Nanobody design against a cyanobacterial DUF4351 domain protein

An aspartate stood out as the one charged residue in the helical part of this site, which lay beside a set of largely hydrophobic strands. The target was a DUF4351 domain-containing protein from Cyanobacteriota, possibly a single domain of it, and the binder was a 126-residue nanobody. All structures and outcomes here were computed, with a predicted interface rather than an assay deciding each verdict.

Target sequence: MTPAVVKPSSWLTTGIRVEKVNNLNLFKFTDELGLRMQELLDKKKADSLTPEEAAQLEAIGELDVIFSYINAIIASQA

Starting nanobody: QVQLQESGGGLVQAGGSLTLSCAVSGLTFDIKVMGWFRQAPGKEREFVAAIYWSFGIDYYTDSVKGRFTISRDNAKNTVFLQMNSLKPEDTAVYYCAAAVHYGGRIYLGDDAYDYWGQGTQVTVSS

Numbering ran sequentially along each chain, without an antibody scheme. At the start, the binder's CDR2 lay against target helix residues from Val65 to Ser76. In CDR3, the backbones of Gly103 and Gly104 hydrogen-bonded to that aspartate, Asp64, while Ile106 rested on the target's strands. Every replacement was made in the binder, on the best design so far, called the working design.

1. With tyrosine 59 to glutamine, tyrosine 102 to leucine, isoleucine 106 to valine and leucine 108 to glutamine, the binder ended up with weaker predicted binding. It could not be placed reliably, so its new contacts were unknown. Binder Tyr59 had covered target Ala72, Ala75 and Ser76, and Tyr102 had met target Met37, Leu41 and Asp64. Lost nonpolar surface may have mattered, and the starting design was retained.

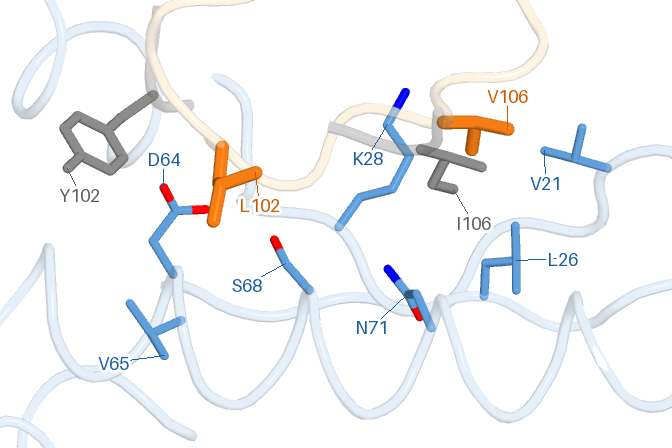
Isoleucine 106 to valine and tyrosine 102 to leucine near target Val21, Leu26 and Asp64, with old side chains gray, new ones orange and target residues blue. Here and below, any dashes link polar atoms that lie close in one sampled model; only those that persist from model to model count as bonds in the text.

2. The predicted effect of arginine 105 to asparagine with isoleucine 106 to asparagine was detrimental. No dependable complex emerged. Binder Arg105 had only grazed the target, whereas Ile106 had lain against target Glu19, Val21, Leu26, Phe27 and Lys28, making a polar amide at 106 the likelier problem. Both replacements were dropped.

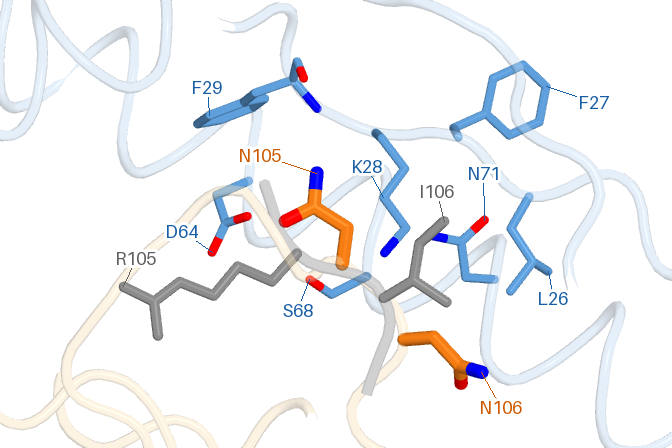
Isoleucine 106 and arginine 105 to asparagine, with target Leu26, Phe27 and Asn71.

3. Combining phenylalanine 29 to glutamine, isoleucine 57 to methionine, tyrosine 59 to valine and isoleucine 106 to leucine reduced modelled affinity. The binder's Phe29 had made no consistent contact, but its Ile57 had sat against target Tyr69 and Ala72. The other replacements stayed hydrophobic, so shape may have counted, though the uncertain placement left this open. The variant was set aside.

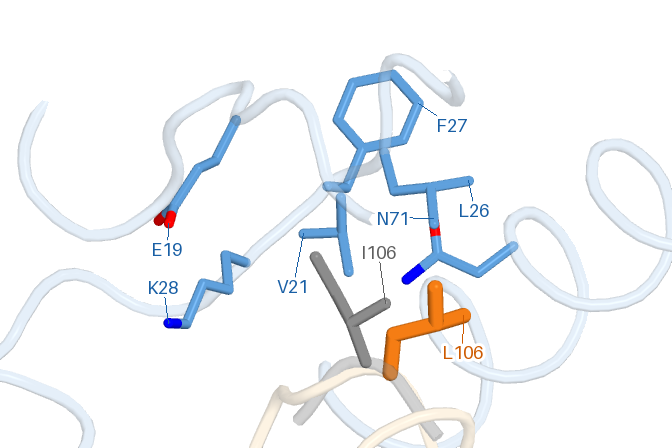
Isoleucine 106 to leucine beside target Val21, Leu26 and Phe27.

4. For the variant with phenylalanine 55 to tryptophan, tyrosine 59 to methionine, tyrosine 102 to phenylalanine and glycine 103 to phenylalanine, the interface was predicted to bind better. Binder Phe103 reached target Met37, Gln38 and Leu41 while keeping the backbone hydrogen bond to Asp64, and Phe102 moved to target Ser68. Position 55 traded target Val65 for Ser68, Tyr69 and Ala72. Binder Met59 kept only target Ala75, and Tyr52 stopped packing against target Ser68. Broader aromatic coverage plausibly outweighed these losses, though no replacement was isolated. This became the working design.

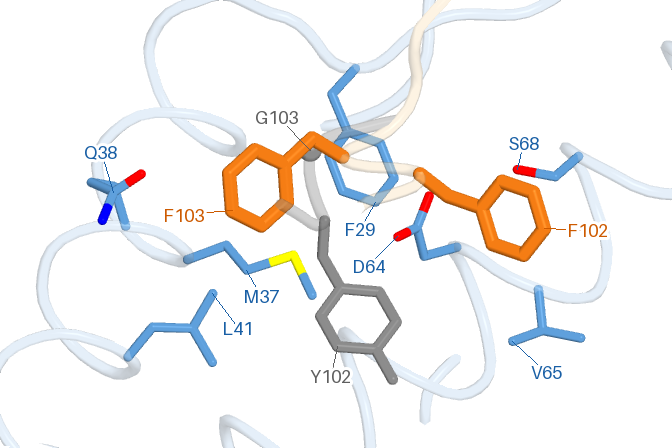
Glycine 103 and tyrosine 102 to phenylalanine, with target Met37, Leu41, Asp64 and Ser68.

5. Isoleucine 106 to serine with leucine 108 to valine was expected to weaken binding greatly. The binder's position became uncertain. Binder Leu108 had by now settled against target Val21 and Asn22, so shortening both side chains probably removed much of the grip on the strands. Neither was kept.

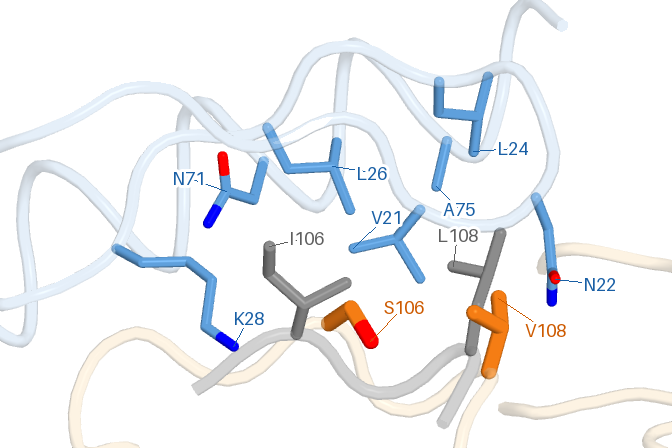
Isoleucine 106 to serine and leucine 108 to valine near target Val21, Asn22 and Leu26.

6. As for isoleucine 106 to methionine alone, the binder ended up binding far worse in the prediction. No trustworthy arrangement was found. Methionine is nonpolar but unbranched and flexible, suggesting that the surface around target Val21, Leu26 and Phe27 needed isoleucine's shape as well as its hydrophobicity. Isoleucine stayed.

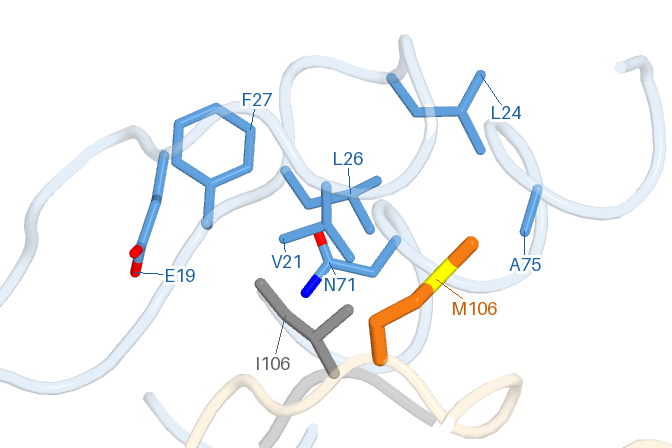
Isoleucine 106 to methionine beside target Val21, Leu26 and Phe27.

7. The computed effect of phenylalanine 103 to proline with isoleucine 106 to arginine was strongly detrimental. The complex could not be modelled with confidence. Proline removed the ring that had met target Met37 and Leu41 and constrained the loop, while arginine put a charge at the strand contact. Either could have been responsible, and both were discarded.

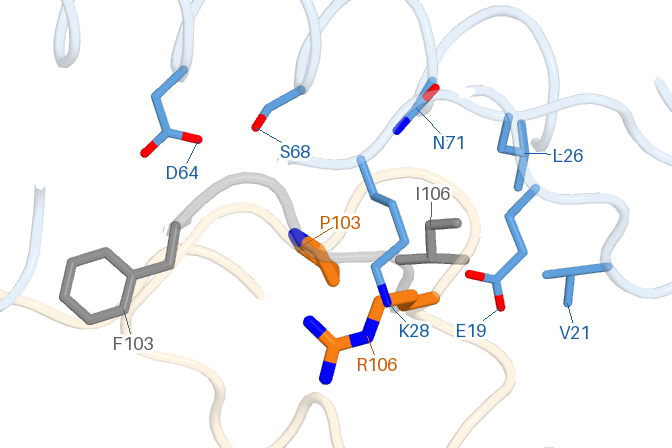
Isoleucine 106 to arginine and phenylalanine 103 to proline, laid onto the earlier design's pose, with target Glu19, Leu26 and Asp64.

8. Isoleucine 106 to lysine, by itself, sharply reduced predicted affinity. Again the binder had no reliable placement. Although target Glu19 offered an opposite charge, target Lys28 was also close, and a long charged chain probably substituted poorly for compact nonpolar packing. The working design stood.

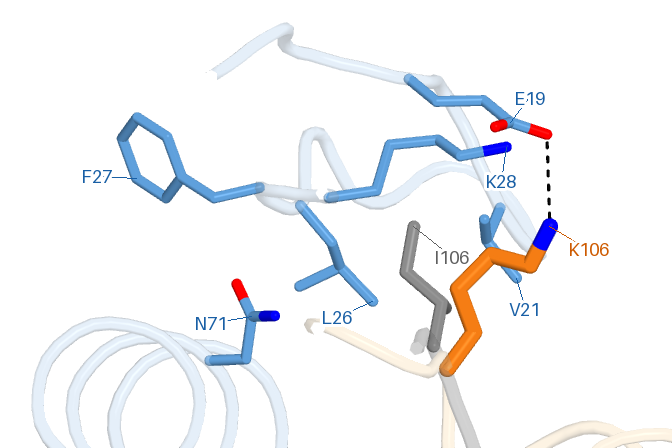
Isoleucine 106 to lysine near target Glu19, Leu26 and Lys28.

9. For the methionine 59 to isoleucine variant, the modelled interface bound better. Methionine had contacted only target Ala75, while isoleucine reached Ser76 too, although binder Trp55 lost target Ala72. Isoleucine's compact bulk seemed to suit these small residues at the helix end. This single replacement was carried forward.

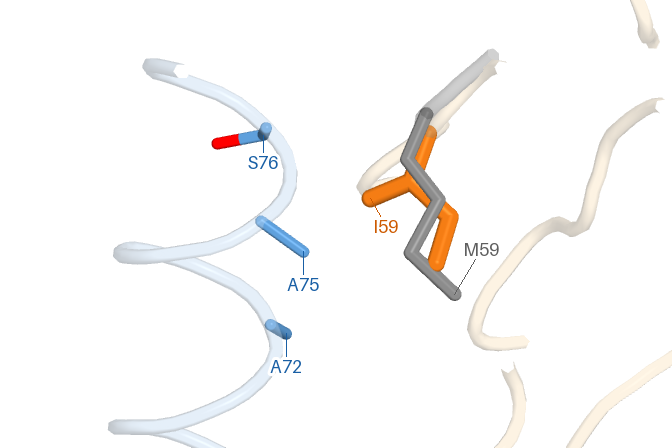
Methionine 59 to isoleucine against target Ala72, Ala75 and Ser76.

10. Phenylalanine 103 to valine with glycine 104 to tyrosine was expected to weaken binding severely. Binder Val103 touched target Asp64 but no longer reached Met37, Gln38 or Leu41. Binder Tyr104 lay against target Phe29, but the backbone hydrogen bonds from both positions were gone, as was the contact of binder Ile106 with target Phe27. A side chain at 104 may have kept the loop from approaching closely. The pair was rejected.

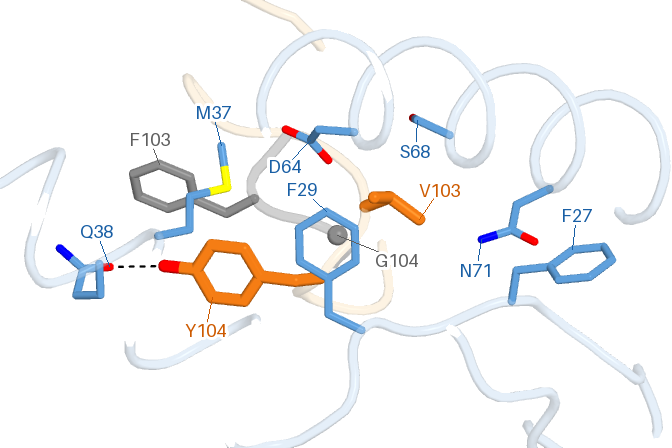
Phenylalanine 103 to valine and glycine 104 to tyrosine, with the old binder laid onto the new pose, near target Phe29, Met37 and Asp64.

11. With arginine 105 to leucine and isoleucine 106 to threonine, the binder ended up with much weaker computed binding. Position 105 still only brushed target Asn71. Binder Thr106 held target Leu26 and Lys28 but lost Glu19, Val21 and Phe27, suggesting that branching without isoleucine's nonpolar reach was insufficient. The working design was unchanged.

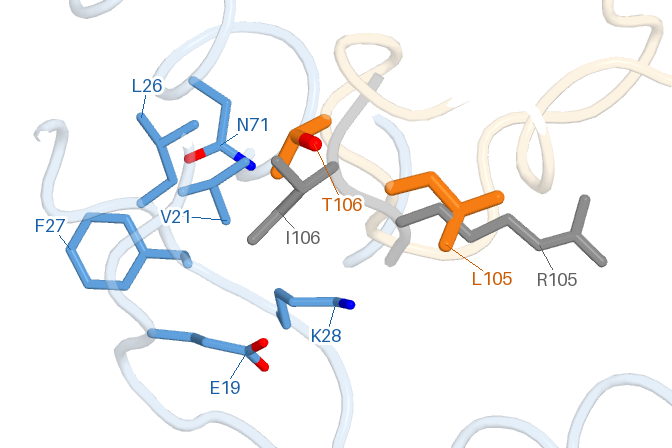
Isoleucine 106 to threonine and arginine 105 to leucine, with target Val21, Leu26 and Asn71.

12. The predicted effect of isoleucine 59 to arginine, phenylalanine 102 to histidine, phenylalanine 103 to glycine and arginine 105 to glycine was highly detrimental. No credible binding geometry resulted. Side chains that had covered the target's helix end and its Met37 and Leu41 patch were replaced together, so the cause could not be narrowed down. None was retained.

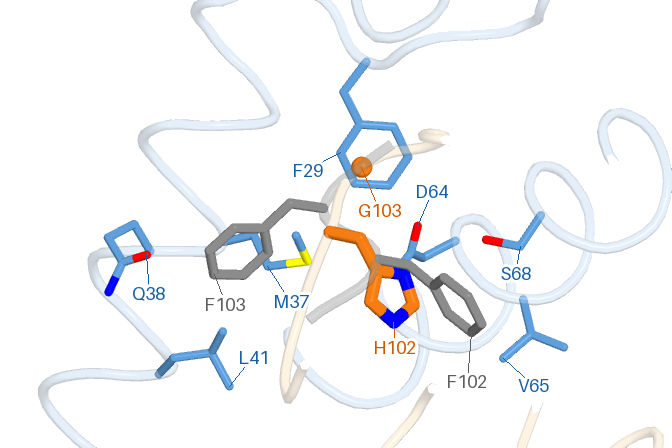
Phenylalanine 103 to glycine and phenylalanine 102 to histidine near target Met37, Leu41 and Ser68.

13. Aspartate 58 to arginine with phenylalanine 102 to glycine enhanced modelled affinity. The contacts did not explain it. Position 58 stayed at the fringe of target Ser76, and binder Gly102 gave up target Ser68 for a faint touch on Asp64. Binder Phe103 also lost its hydrogen bond to target Asp64, and Ile106 lost target Glu19. Altered charge or loop flexibility might have helped. Both replacements entered the working design.

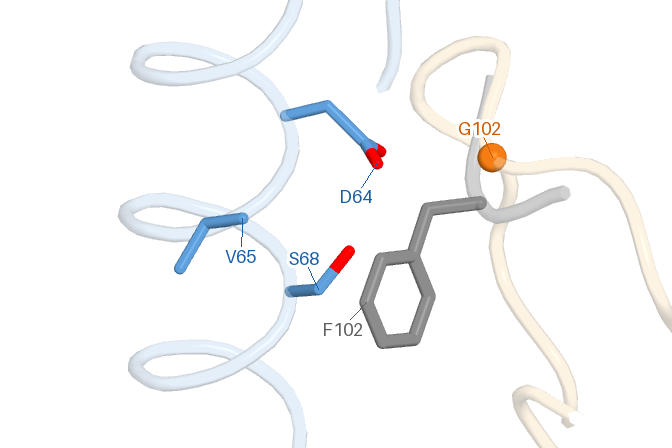
Phenylalanine 102 to glycine beside target Asp64, Val65 and Ser68.

14. For the variant with glycine 102 to arginine, phenylalanine 103 to serine, isoleucine 106 to valine and leucine 108 to glutamate, the interface was predicted to bind far worse. Binder Arg102 and Ser103 only skimmed the region of target Met37. Binder Val106 lost target Val21 and Phe27, and Glu108 lost target Asn22. Although binder Trp55 gained target Val65, thinner packing across CDR3 probably dominated. The variant was dropped.

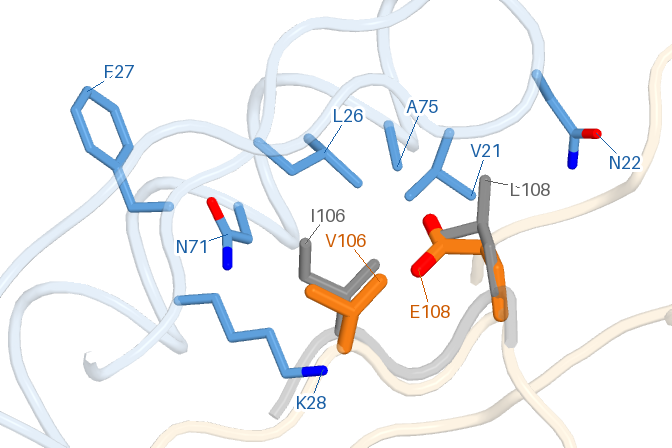
Isoleucine 106 to valine and leucine 108 to glutamate, with target Val21, Asn22 and Phe27.

15. Tyrosine 52 to serine with arginine 105 to tyrosine was expected to weaken binding substantially. The docking arrangement was unresolved. Serine removed the ring that had covered target Ala72, while tyrosine added rigid bulk at a position with only marginal contact to target Asp64 and Asn71. Their effects could not be separated, and neither was adopted.

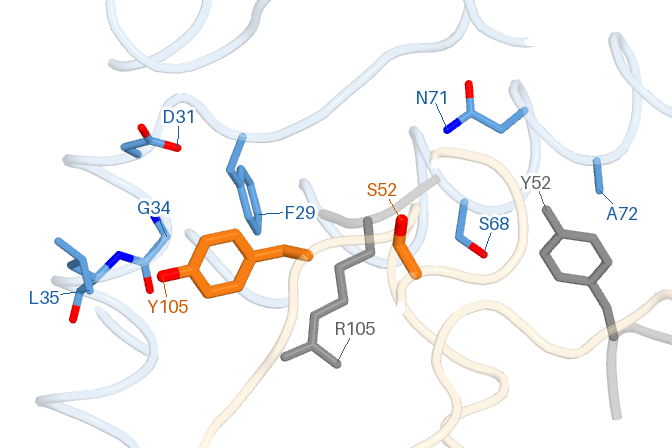
Arginine 105 to tyrosine and tyrosine 52 to serine near target Ser68, Asn71 and Ala72.

16. As for glycine 104 to proline with leucine 108 to phenylalanine, the binder ended up far weaker in the model. Proline, which has no backbone NH, touched target Phe29 and Asp64 but hydrogen-bonded to neither. Binder Phe108 shifted from target Val21 and Asn22 to Leu24 and Ala75, while Phe103 lost target Leu41 and Ile106 lost target Phe27. Gains elsewhere, including a hydrogen bond from binder Lys32 to target Ser68, apparently did not compensate. The working design remained.

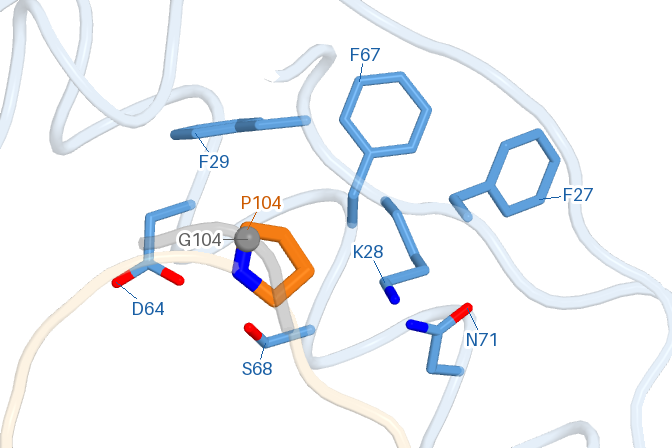
Glycine 104 to proline beside target Phe27, Phe29 and Asp64.

17. The computed effect of phenylalanine 103 to tyrosine with arginine 105 to lysine was beneficial. Binder Tyr103 kept target Met37 and Leu41, gave up Gln38, and added packing against Phe29 and Asp64. Binder Lys105 remained peripheral, and Ile106 regained target Glu19. A ring with a polar tip may have suited this mixed patch, though tyrosine was not tested alone. Both replacements were carried forward.

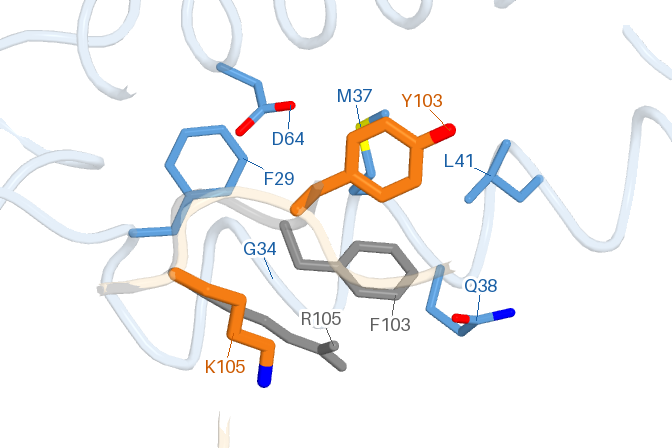
Phenylalanine 103 to tyrosine and arginine 105 to lysine, with target Phe29, Met37, Leu41 and Asp64.

18. Tyrosine 52 to threonine with lysine 105 to phenylalanine greatly reduced predicted affinity. Binder Phe105 made extensive new contacts, including target Ile16, Phe27, Phe29, Leu63 and Phe67, and its backbone hydrogen-bonded to target Ser68 and Asn71. However, binder Gly104 lost its backbone bond to target Phe29, Tyr103 lost target Leu41, Ile106 lost target Phe27, and Thr52 scarcely reached target Ala72. Burying the new ring may have displaced more valuable interactions. The pair was not kept.

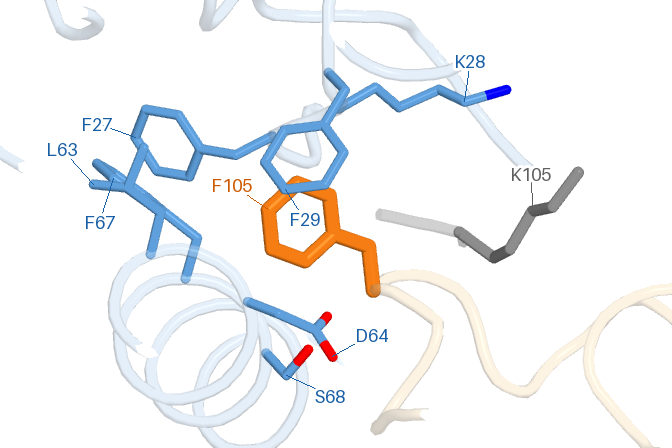
Lysine 105 to phenylalanine among target Phe27, Phe29, Leu63 and Phe67.

The best design overall was variant 17, which was predicted to bind far better than the start, with a confidently modelled interface. It differed from the start by Trp55, Arg58, Ile59, Gly102, Tyr103 and Lys105.

Final nanobody: QVQLQESGGGLVQAGGSLTLSCAVSGLTFDIKVMGWFRQAPGKEREFVAAIYWSWGIRIYTDSVKGRFTISRDNAKNTVFLQMNSLKPEDTAVYYCAAAVHGYGKIYLGDDAYDYWGQGTQVTVSS

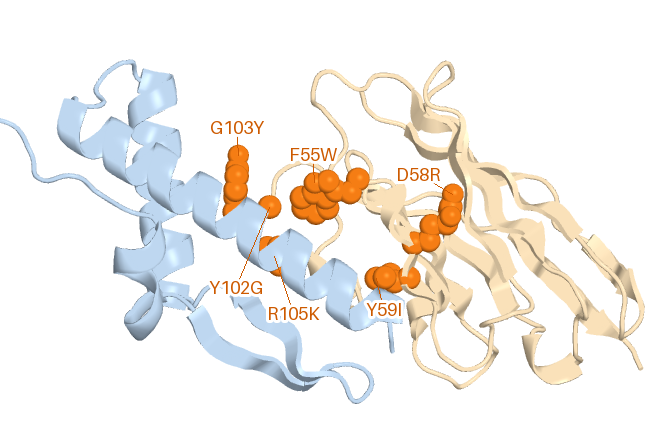
The whole final complex, with the target pale blue, the binder pale orange and side chains that differ from the start as orange spheres.

The predictions favored a CDR3 that bridged the target's strands and helices. Binder Ile106 covered the strand surface around target Val21, Leu26 and Phe27, with Leu108 alongside. Every variant that replaced Ile106 fared worse, although only methionine and lysine were tested alone. Binder Gly104 supplied backbone hydrogen bonds to target Phe29 and Asp64, and an aromatic ring at 103 covered target Met37 and Leu41. Position 102 needed no side chain in that setting.

On the helix, the predictions favored binder aromatics at 52 and 55 and isoleucines at 57 and 59, spanning target Ser68 to Ser76. Two unchanged binder lysines completed the final interface: Lys32 formed a salt bridge with target Asp64, and Lys65 hydrogen-bonded to the backbone of target Ala78. The changes to avoid, mostly judged from combined replacements, were any departure from isoleucine at 106 or leucine at 108, tyrosine or proline at 104, loss of the ring at 52 or 103, and aromatic bulk in place of the flexible basic residue at 105.